How can a nanobody grip a site that combines a helix rich in small side chains, a strand with backbone groups to pair, and a glycine-rich tail bearing a phenylalanine? The target posing this problem is an ATP-binding protein, or possibly one domain of it.

Target sequence: MEVKIGVRQVNRELVLESDQSAEAVAALVGEAVKADNGVLTLTDEKGRQVVVPVASLAYVEIAASGPRRVGFGA

Starting nanobody: QVQLVESGGGLVQAGDSLRLSCAASGLSLKNYLLGWFRQAPGREREFVASIIGNIILEYGTDSVKGRFAISRDNAKNTMYLQMNSLKPEDTAVYYCAASGFVGGGFYDEYWGQGTQVTVSS

The predicted pose of the binder on its target:
């Protein structure tokens, strides 16, 4: 699954392929934003880690399709 | 008691902009997954955008992503939807929602009563 990451003051969007579900990626973002000095760690399909402090994150976009959305209606 | 109240809707012309607000009471939005949904007459409710913390998570379509911007202000306990380049197809009742999303599961889900947005051609 493709995940796009925007980092503040960086012109370049980070793109990674994750083996995790959309809901698992959203849960990692949710846990990171709850911490005072939160850090998002995502692992790509090759096992490499992308580590971004939440203070530096602008967005983490996951692919959307259909009427059901991650975190609502379950 | 938890309450979400939308405002900022109205009647506008195609090409106009509107900013919707969702003010919360009875809970602190800062730890919730927040979203906007809309429902046009005779259609199913559809997803518009979601945000967790200050991090945008999803948009419903690429058209919305290019025209709408979801944001929040934790100090005001309020979420926003900035809607630009409005089209008649955007005519709907817009609902805000908050989900107690923890660890991939859901706990409580709250919905507002909706605000009407009407875009004339």
């Amino acid at each position: 699954m493709e995940v796009k990451i925007g980092v503040r003051q960086v012109n370049r969007e980070l793109v990674l392929e994750s083996d995790q579900s959309a809901e698992a990626v959203a849960a990692l973002v949710g846990e990171a934003v709850k911490a005072d000095n939160g850090v998002l760690t995502l692992t790509d399909e090759k096992g490499r880690q992308v580590v971004v402090p939440v203070a530096s994150l602008a967005y983490v976009e996951i692919a959307a399709s259909g009427p059901r959305r991650v975190g609502f209606g379950a | 008691q938890v309450q979400l109240v939308e405002s900022g809707g109205g009647l506008v012309q195609a090409g106009d902009s509107l900013r919707l607000s969702c003010a919360a009471s009875g809970l602190s939005l800062k730890n919730y997954l927040l979203g906007w949904f809309r429902q046009a007459p005779g259609r199913e409710r559809e997803f518009v955008a979601s945000i967790i913390g200050n991090i945008i998570l999803e948009y419903g379509t690429d058209s919305v992503k290019g025209r709408f911007a979801i944001s929040r202000d934790n100090a005001k306990n309020t979420m926003y939807l900035q809607m630009n380049s409005l089209k008649p197809e955007d005519t709907a009742v817009y609902y805000c929602a908050a989900s107690g999303f923890v660890g991939g599961g859901f706990y409580d889900e709250y919905w507002g009563q909706g605000t009407q947005v009407t875009v004339s051609s």

All structures and outcomes here are computed predictions, not measurements. Numbering is sequential along each chain, not by an antibody scheme, and residues are the binder's unless marked as the target's. CDR1, CDR2 and CDR3 are its variable loops.

## Candidate 1

What happens with Leu34→Val in CDR1 and Asn54→Ser and Glu58→Lys in CDR2?

Result: It ranks far worse than the start, with no reliable pose. Glu58 originally rests against target Ile62, while the other two only graze the target. Reversing its charge may be costly, but that substitution is not tested alone.

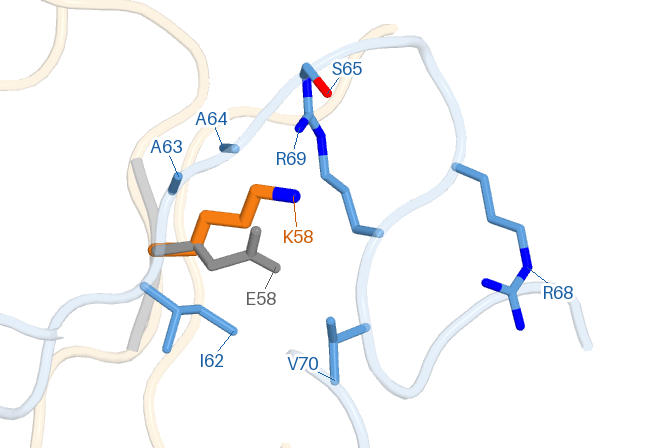
Glu58→Lys laid onto the earlier pose, old side chain gray and new orange, with target Ile62, Arg68 and Arg69 in blue. In every panel, a dashed line is a polar contact in that particular model; only those that persist from model to model count as bonds in the text.

## Candidate 2

What about Glu58→Gln, with Lys30→Asn and Asn31→Gly in CDR1 and Gly105→Arg in CDR3?

Result: This ranks better, and all four carry forward. Gln58 now lies against target Val70 and hydrogen-bonds to its backbone. An amide can donate a hydrogen bond where a carboxylate cannot, which may help. Asn30 and Gly31 merely brush the target helix and Arg105 finds no lasting partner, but Phe101 gains contacts with target Glu31 and Lys34.

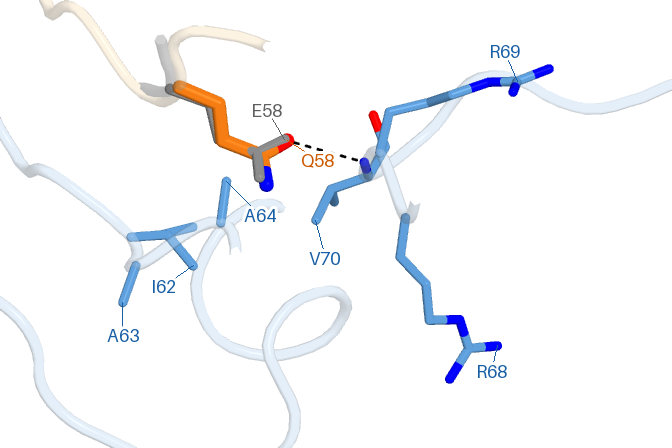
Glu58→Gln beside target Ile62, Arg69 and Val70.

## Candidate 3

How do Leu57→Lys in CDR2 and Ala97→Ile in CDR3 fare?

Result: The pair ranks far worse than the best design so far and cannot be placed confidently. Leu57 normally meets target Val60 and pairs backbones with target Ile62, while Ala97 touches target Phe72. Burying a charge or crowding that ring could each be responsible.

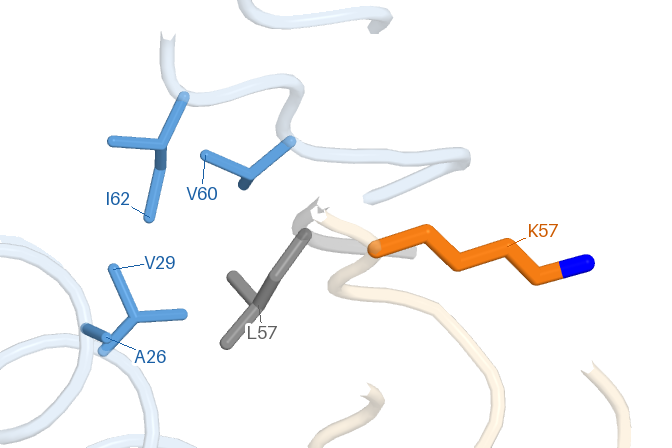
Leu57→Lys near target Ala26, Val60 and Ile62.

## Candidate 4

What follows from Gly53→Leu in CDR2 and Glu109→His in CDR3?

Result: The design ranks worse, its pose uncertain. Gly53 skims target Val33, where leucine may not fit. Histidine may also fail to reproduce Glu109's packing against target Phe72 and hydrogen bond to the target's Gly73 backbone.

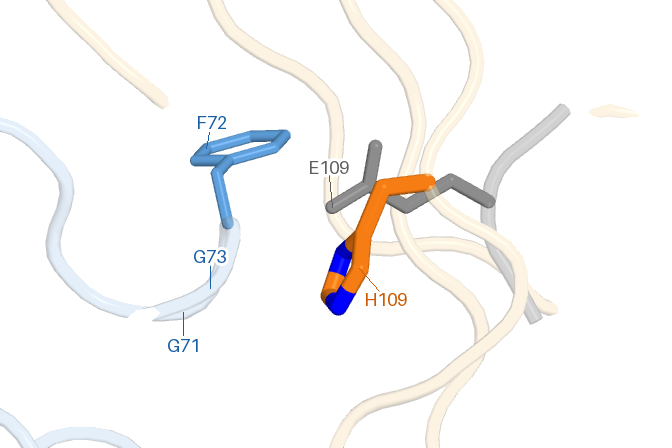
Glu109→His beside target Gly71, Phe72 and Gly73.

## Candidate 5

Suppose CDR3 takes Ser99→Ala, Phe106→Tyr and Tyr107→Val?

Result: It ranks worse. Ala99 still meets target Phe72 but, lacking a hydroxyl, loses the hydrogen bond to target Gly71. Tyr106 only grazes the helix, whereas phenylalanine lies against target Ala26 and Gly71. Gln58 and Phe101 lose contacts too. Position 107 makes no steady contact either way, so any effect is probably indirect.

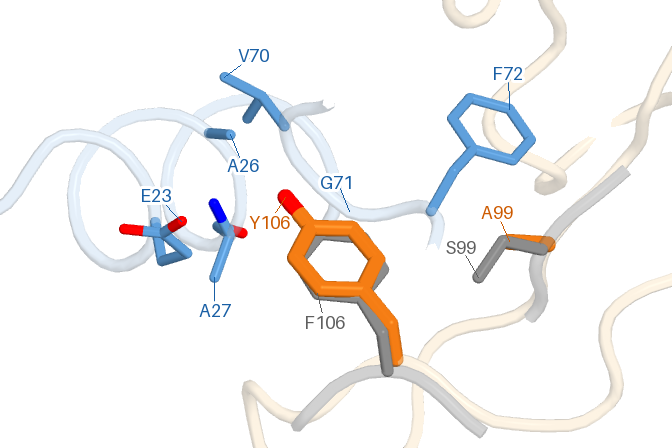
Phe106→Tyr and Ser99→Ala with target Ala26, Gly71 and Phe72.

## Candidate 6

Where do Ile52→Val, Asn54→Ser and Leu57→Phe in CDR2, plus Val102→Thr in CDR3, leave the design?

Result: It ranks far worse, without a dependable pose. Ile52 covers target Val29 and Gly30, and Leu57 target Val60; the other two are peripheral. Both replacements at the packed positions remain hydrophobic, so shape may matter.

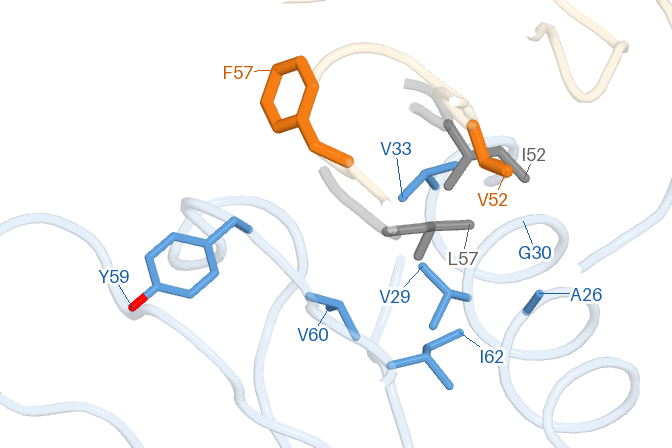
Leu57→Phe and Ile52→Val near target Val29, Gly30 and Val60.

## Candidate 7

What comes of Ile56→Tyr in CDR2 with Phe106→Gln and Glu109→Gln in CDR3?

Result: The trio ranks far worse, and no convincing complex emerges. Three contacts are put at risk together: Ile56's backbone pairing with target Val60, Phe106's bridge between helix and tail, and Glu109's hold on the tail.

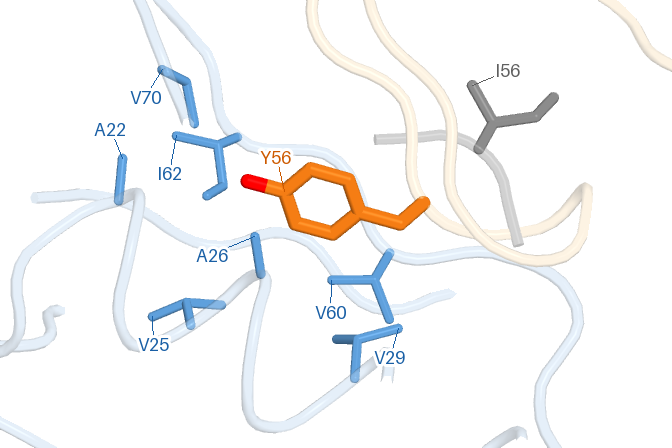
Ile56→Tyr with target Val29, Val60 and Ile62.

## Candidate 8

How does a combination across all three loops do: Ser28→Thr, Ile56→Pro, Ser99→Ala and Phe101→Leu?

Result: It ranks about the same and is not kept. Pro56 touches target Tyr59 and preserves the backbone bond to target Val60, presumably through its carbonyl, since proline has no NH. Leu101 settles on target Ala27 and Gly30, while Thr28 stays unengaged. Positions 58 and 99 lose hydrogen bonds to the tail, perhaps offset by a new one from framework Arg45.

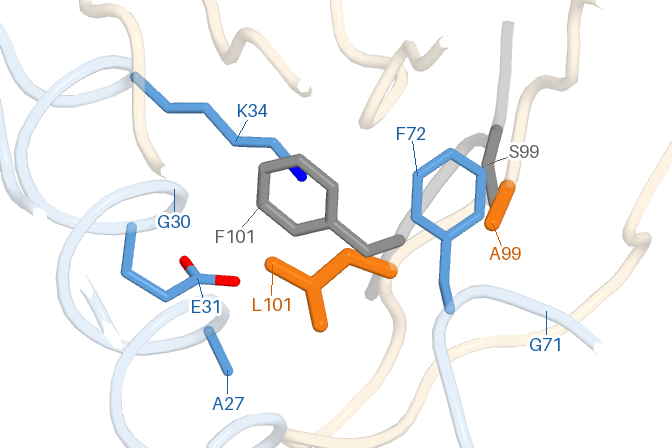
Phe101→Leu and Ser99→Ala with target Ala27, Gly30 and Phe72.

## Candidate 9

What do Leu33→Ser in CDR1 and Phe106→Arg in CDR3 bring?

Result: This candidate ranks worse, with its placement unresolved. Leu33 covers target Gly71 and Phe72, and Phe106 target Ala26 and Gly71. Polar replacements probably shield these surfaces from water less well.

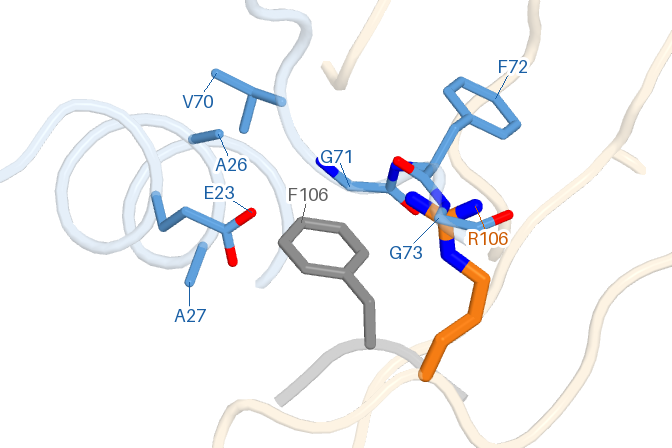
Phe106→Arg laid onto the earlier pose, near target Ala26 and Gly71.

## Candidate 10

And Leu34→Val in CDR1, Ser50→His and Tyr59→Phe in CDR2, and Phe101→Asp in CDR3?

Result: Together they rank far worse and yield no trustworthy pose. Only Phe101 has substantial contacts beforehand, along target Gly30, Glu31 and Lys34. Aspartate would remove nonpolar surface and could repel that glutamate.

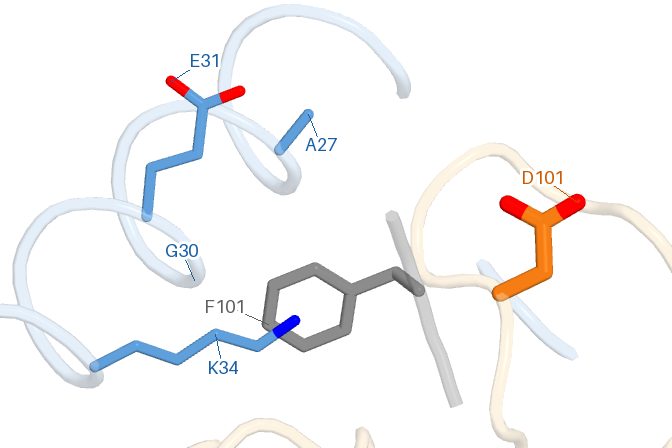
Phe101→Asp beside target Gly30, Glu31 and Lys34.

## Candidate 11

What if CDR3 receives Ser99→Arg, Phe101→Leu and Asp108→Asn?

Result: The ranking is essentially unchanged, so candidate 2 stays. Arg99 adds a salt bridge to target Glu23 while still bonding to target Gly71. Leu101 lies along the helix, and position 108 remains unengaged. A new salt bridge does not guarantee a gain.

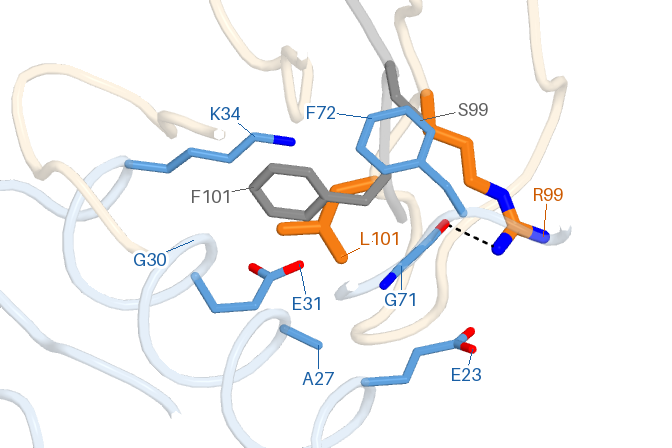
Phe101→Leu and Ser99→Arg with target Glu23, Glu31 and Gly71.

## Candidate 12

How does CDR2 respond to Ile52→Ala, Gly53→Leu and Tyr59→Phe?

Result: The design ranks far worse and lacks a credible pose. Alanine likely gives up Ile52's packing on target Val29 and Gly30, while Leu53 may crowd target Val33. The binder's Tyr59 has only a glancing contact to lose.

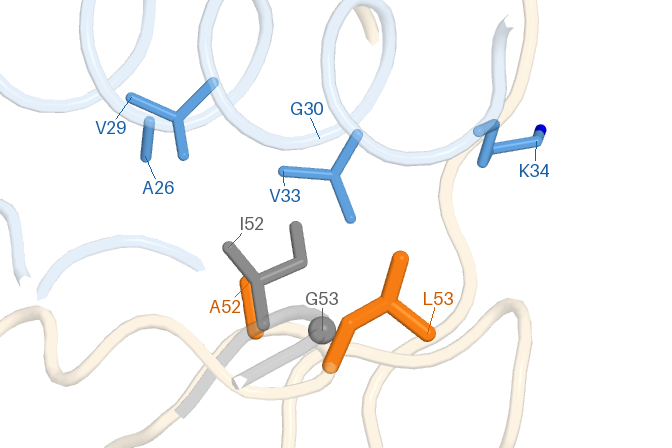
Ile52→Ala and Gly53→Leu beside target Val29, Gly30 and Val33.

## Candidate 13

What is the effect of Gly35→Ala in CDR1 with Phe106→Tyr in CDR3?

Result: The pair ranks better and is kept. Alanine's methyl reaches target Phe72, which glycine hardly touches. Tyr106 retains packing against target Ala26 and adds a hydrogen bond to its backbone. Ile56 also gains backbone pairing with target Ala58. The same tyrosine makes little contact in candidate 5, so its role seems to depend on context.

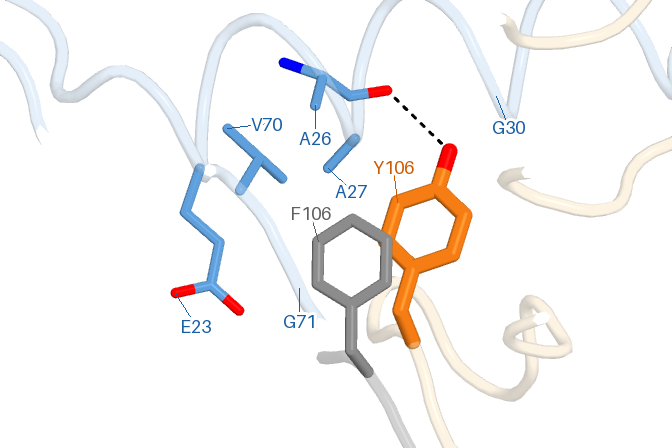
Phe106→Tyr near target Glu23, Ala26 and Ala27.

## Candidate 14

What about Gly53→Ala, Ile56→Trp and Leu57→Val, all in CDR2?

Result: These rank far worse than candidate 13, leaving the pose in doubt. Ile56 and Leu57 pair backbones with target Ala58, Val60 and Ile62. Reshaping both side chains may upset that alignment, and even a methyl at position 53 may crowd target Val33.

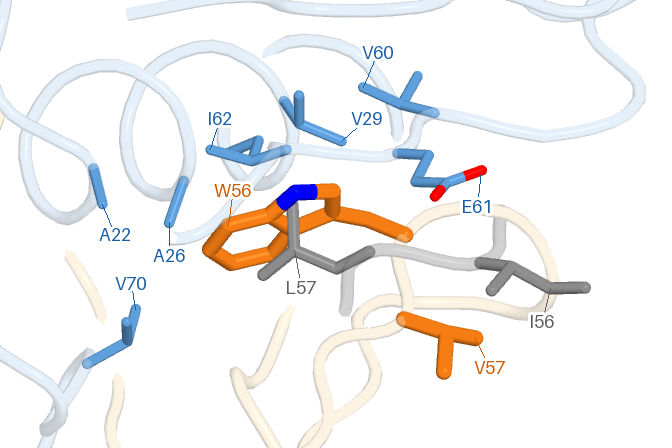
Ile56→Trp and Leu57→Val with target Ala26, Val60 and Ile62.

## Candidate 15

How do Ser99→Ala, Phe101→Leu and Asp108→Asn work together in CDR3?

Result: They rank better, giving a new best design so far. Ser99 already lacks its bond to target Gly71 here, so alanine may sacrifice little while still touching target Phe72. Leu101 keeps target Ala27 and Glu31 and trades target Lys34 for Gly30; the binder's Asn30 picks up that lysine. Asn108 has no steady partner, and Tyr106 loses its hydrogen bond, so the contacts only partly explain the gain.

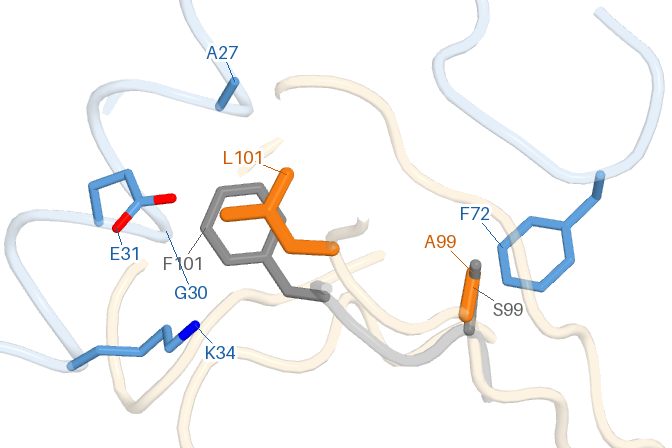
Phe101→Leu and Ser99→Ala near target Ala27, Gly30, Glu31 and Phe72.

## Candidate 16

What happens when Ile52→Leu in CDR2 joins the CDR3 reversions Leu101→Phe and Tyr106→Phe?

Result: The combination ranks far worse. Ile52 spans target Ala26, Val29 and Val33, but leucine reaches only Val29. Both phenylalanines still pack against the target, which suggests, without proving, that the branching at position 52 matters.

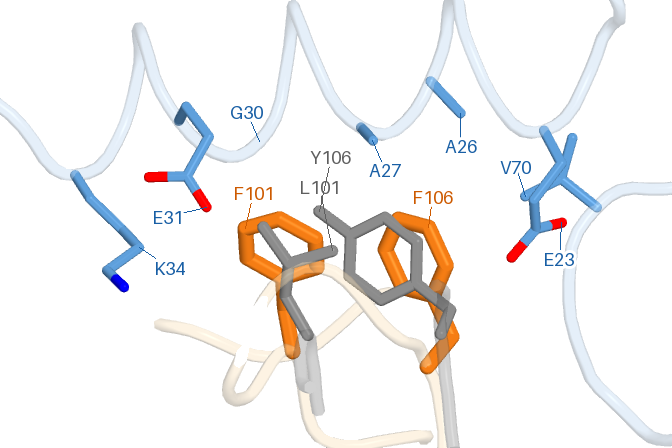
Leu101→Phe and Tyr106→Phe with target Ala26, Glu31, Lys34 and Val70.

## Candidate 17

Where do Gly53→Phe and Tyr59→Val in CDR2 land?

Result: They rank far worse, with no reliable placement. Gly53 only brushes target Val33, and Tyr59 target Glu61 and Ala64, so lost contacts explain little. The loop may need glycine's small size or backbone freedom.

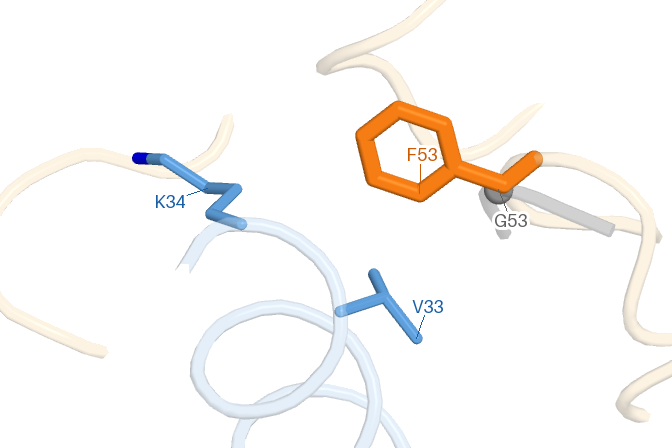
Gly53→Phe beside target Val33 and Lys34.

## Candidate 18

What follows from Leu33→Ile in CDR1, Leu57→Val in CDR2, and Ala99→Val and Gly104→Asp in CDR3?

Result: This ranks far worse, and its pose is uncertain. Leu33, Leu57 and Ala99 all meet the target's tail at Val70 or Phe72, where side chains branching near the backbone may fit poorly. Asp104 also adds charge where glycine skims target Ala27.

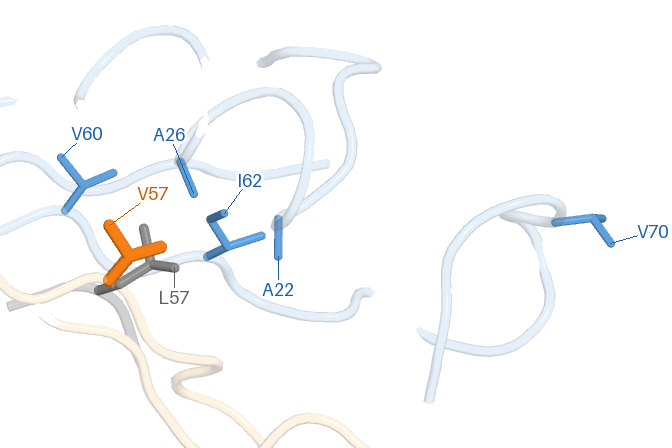
Leu57→Val near target Ala26, Ile62 and Val70.

## What the predictions favor

Candidate 15 is the overall best and ranks far better than the start, with a confidently predicted interface. It carries Lys30→Asn, Asn31→Gly, Gly35→Ala, Glu58→Gln, Ser99→Ala, Phe101→Leu, Gly105→Arg, Phe106→Tyr and Asp108→Asn. These arrive in groups, so none earns sole credit.

Final sequence: QVQLVESGGGLVQAGDSLRLSCAASGLSLNGYLLAWFRQAPGREREFVASIIGNIILQYGTDSVKGRFAISRDNAKNTMYLQMNSLKPEDTAVYYCAAAGLVGGRYYNEYWGQGTQVTVSS

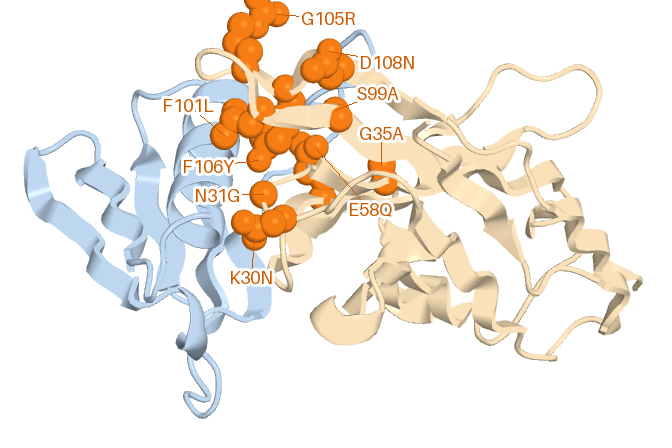
The final complex, target pale blue and binder pale orange, with side chains that differ from the start as orange spheres.

Around target Phe72, the predictions favor a nonpolar pocket: small alanines at 35, 97 and 99, walled by Leu33, Phe37 and Trp111, with Glu109 hydrogen-bonding to the tail's backbone. Along the target strand, they favor backbone pairing through positions 56 and 57, hydrophobic packing from Ile55, and a neutral amide at 58 that bonds to the backbone of target Ile62, Arg68 and Val70. The helix takes Ile52, Leu101 and the ring of Tyr106. Lys65 and Arg105 add salt bridges to target Glu61 and Glu23, respectively.

The warnings also come from grouped substitutions. The predictions disfavor replacing Leu33, Ile52, Leu57 or Glu109, even with similar residues, as well as enlarging Gly53, putting a bulky aromatic at 56, or introducing Lys58, Asp101, Gln106 or Arg106.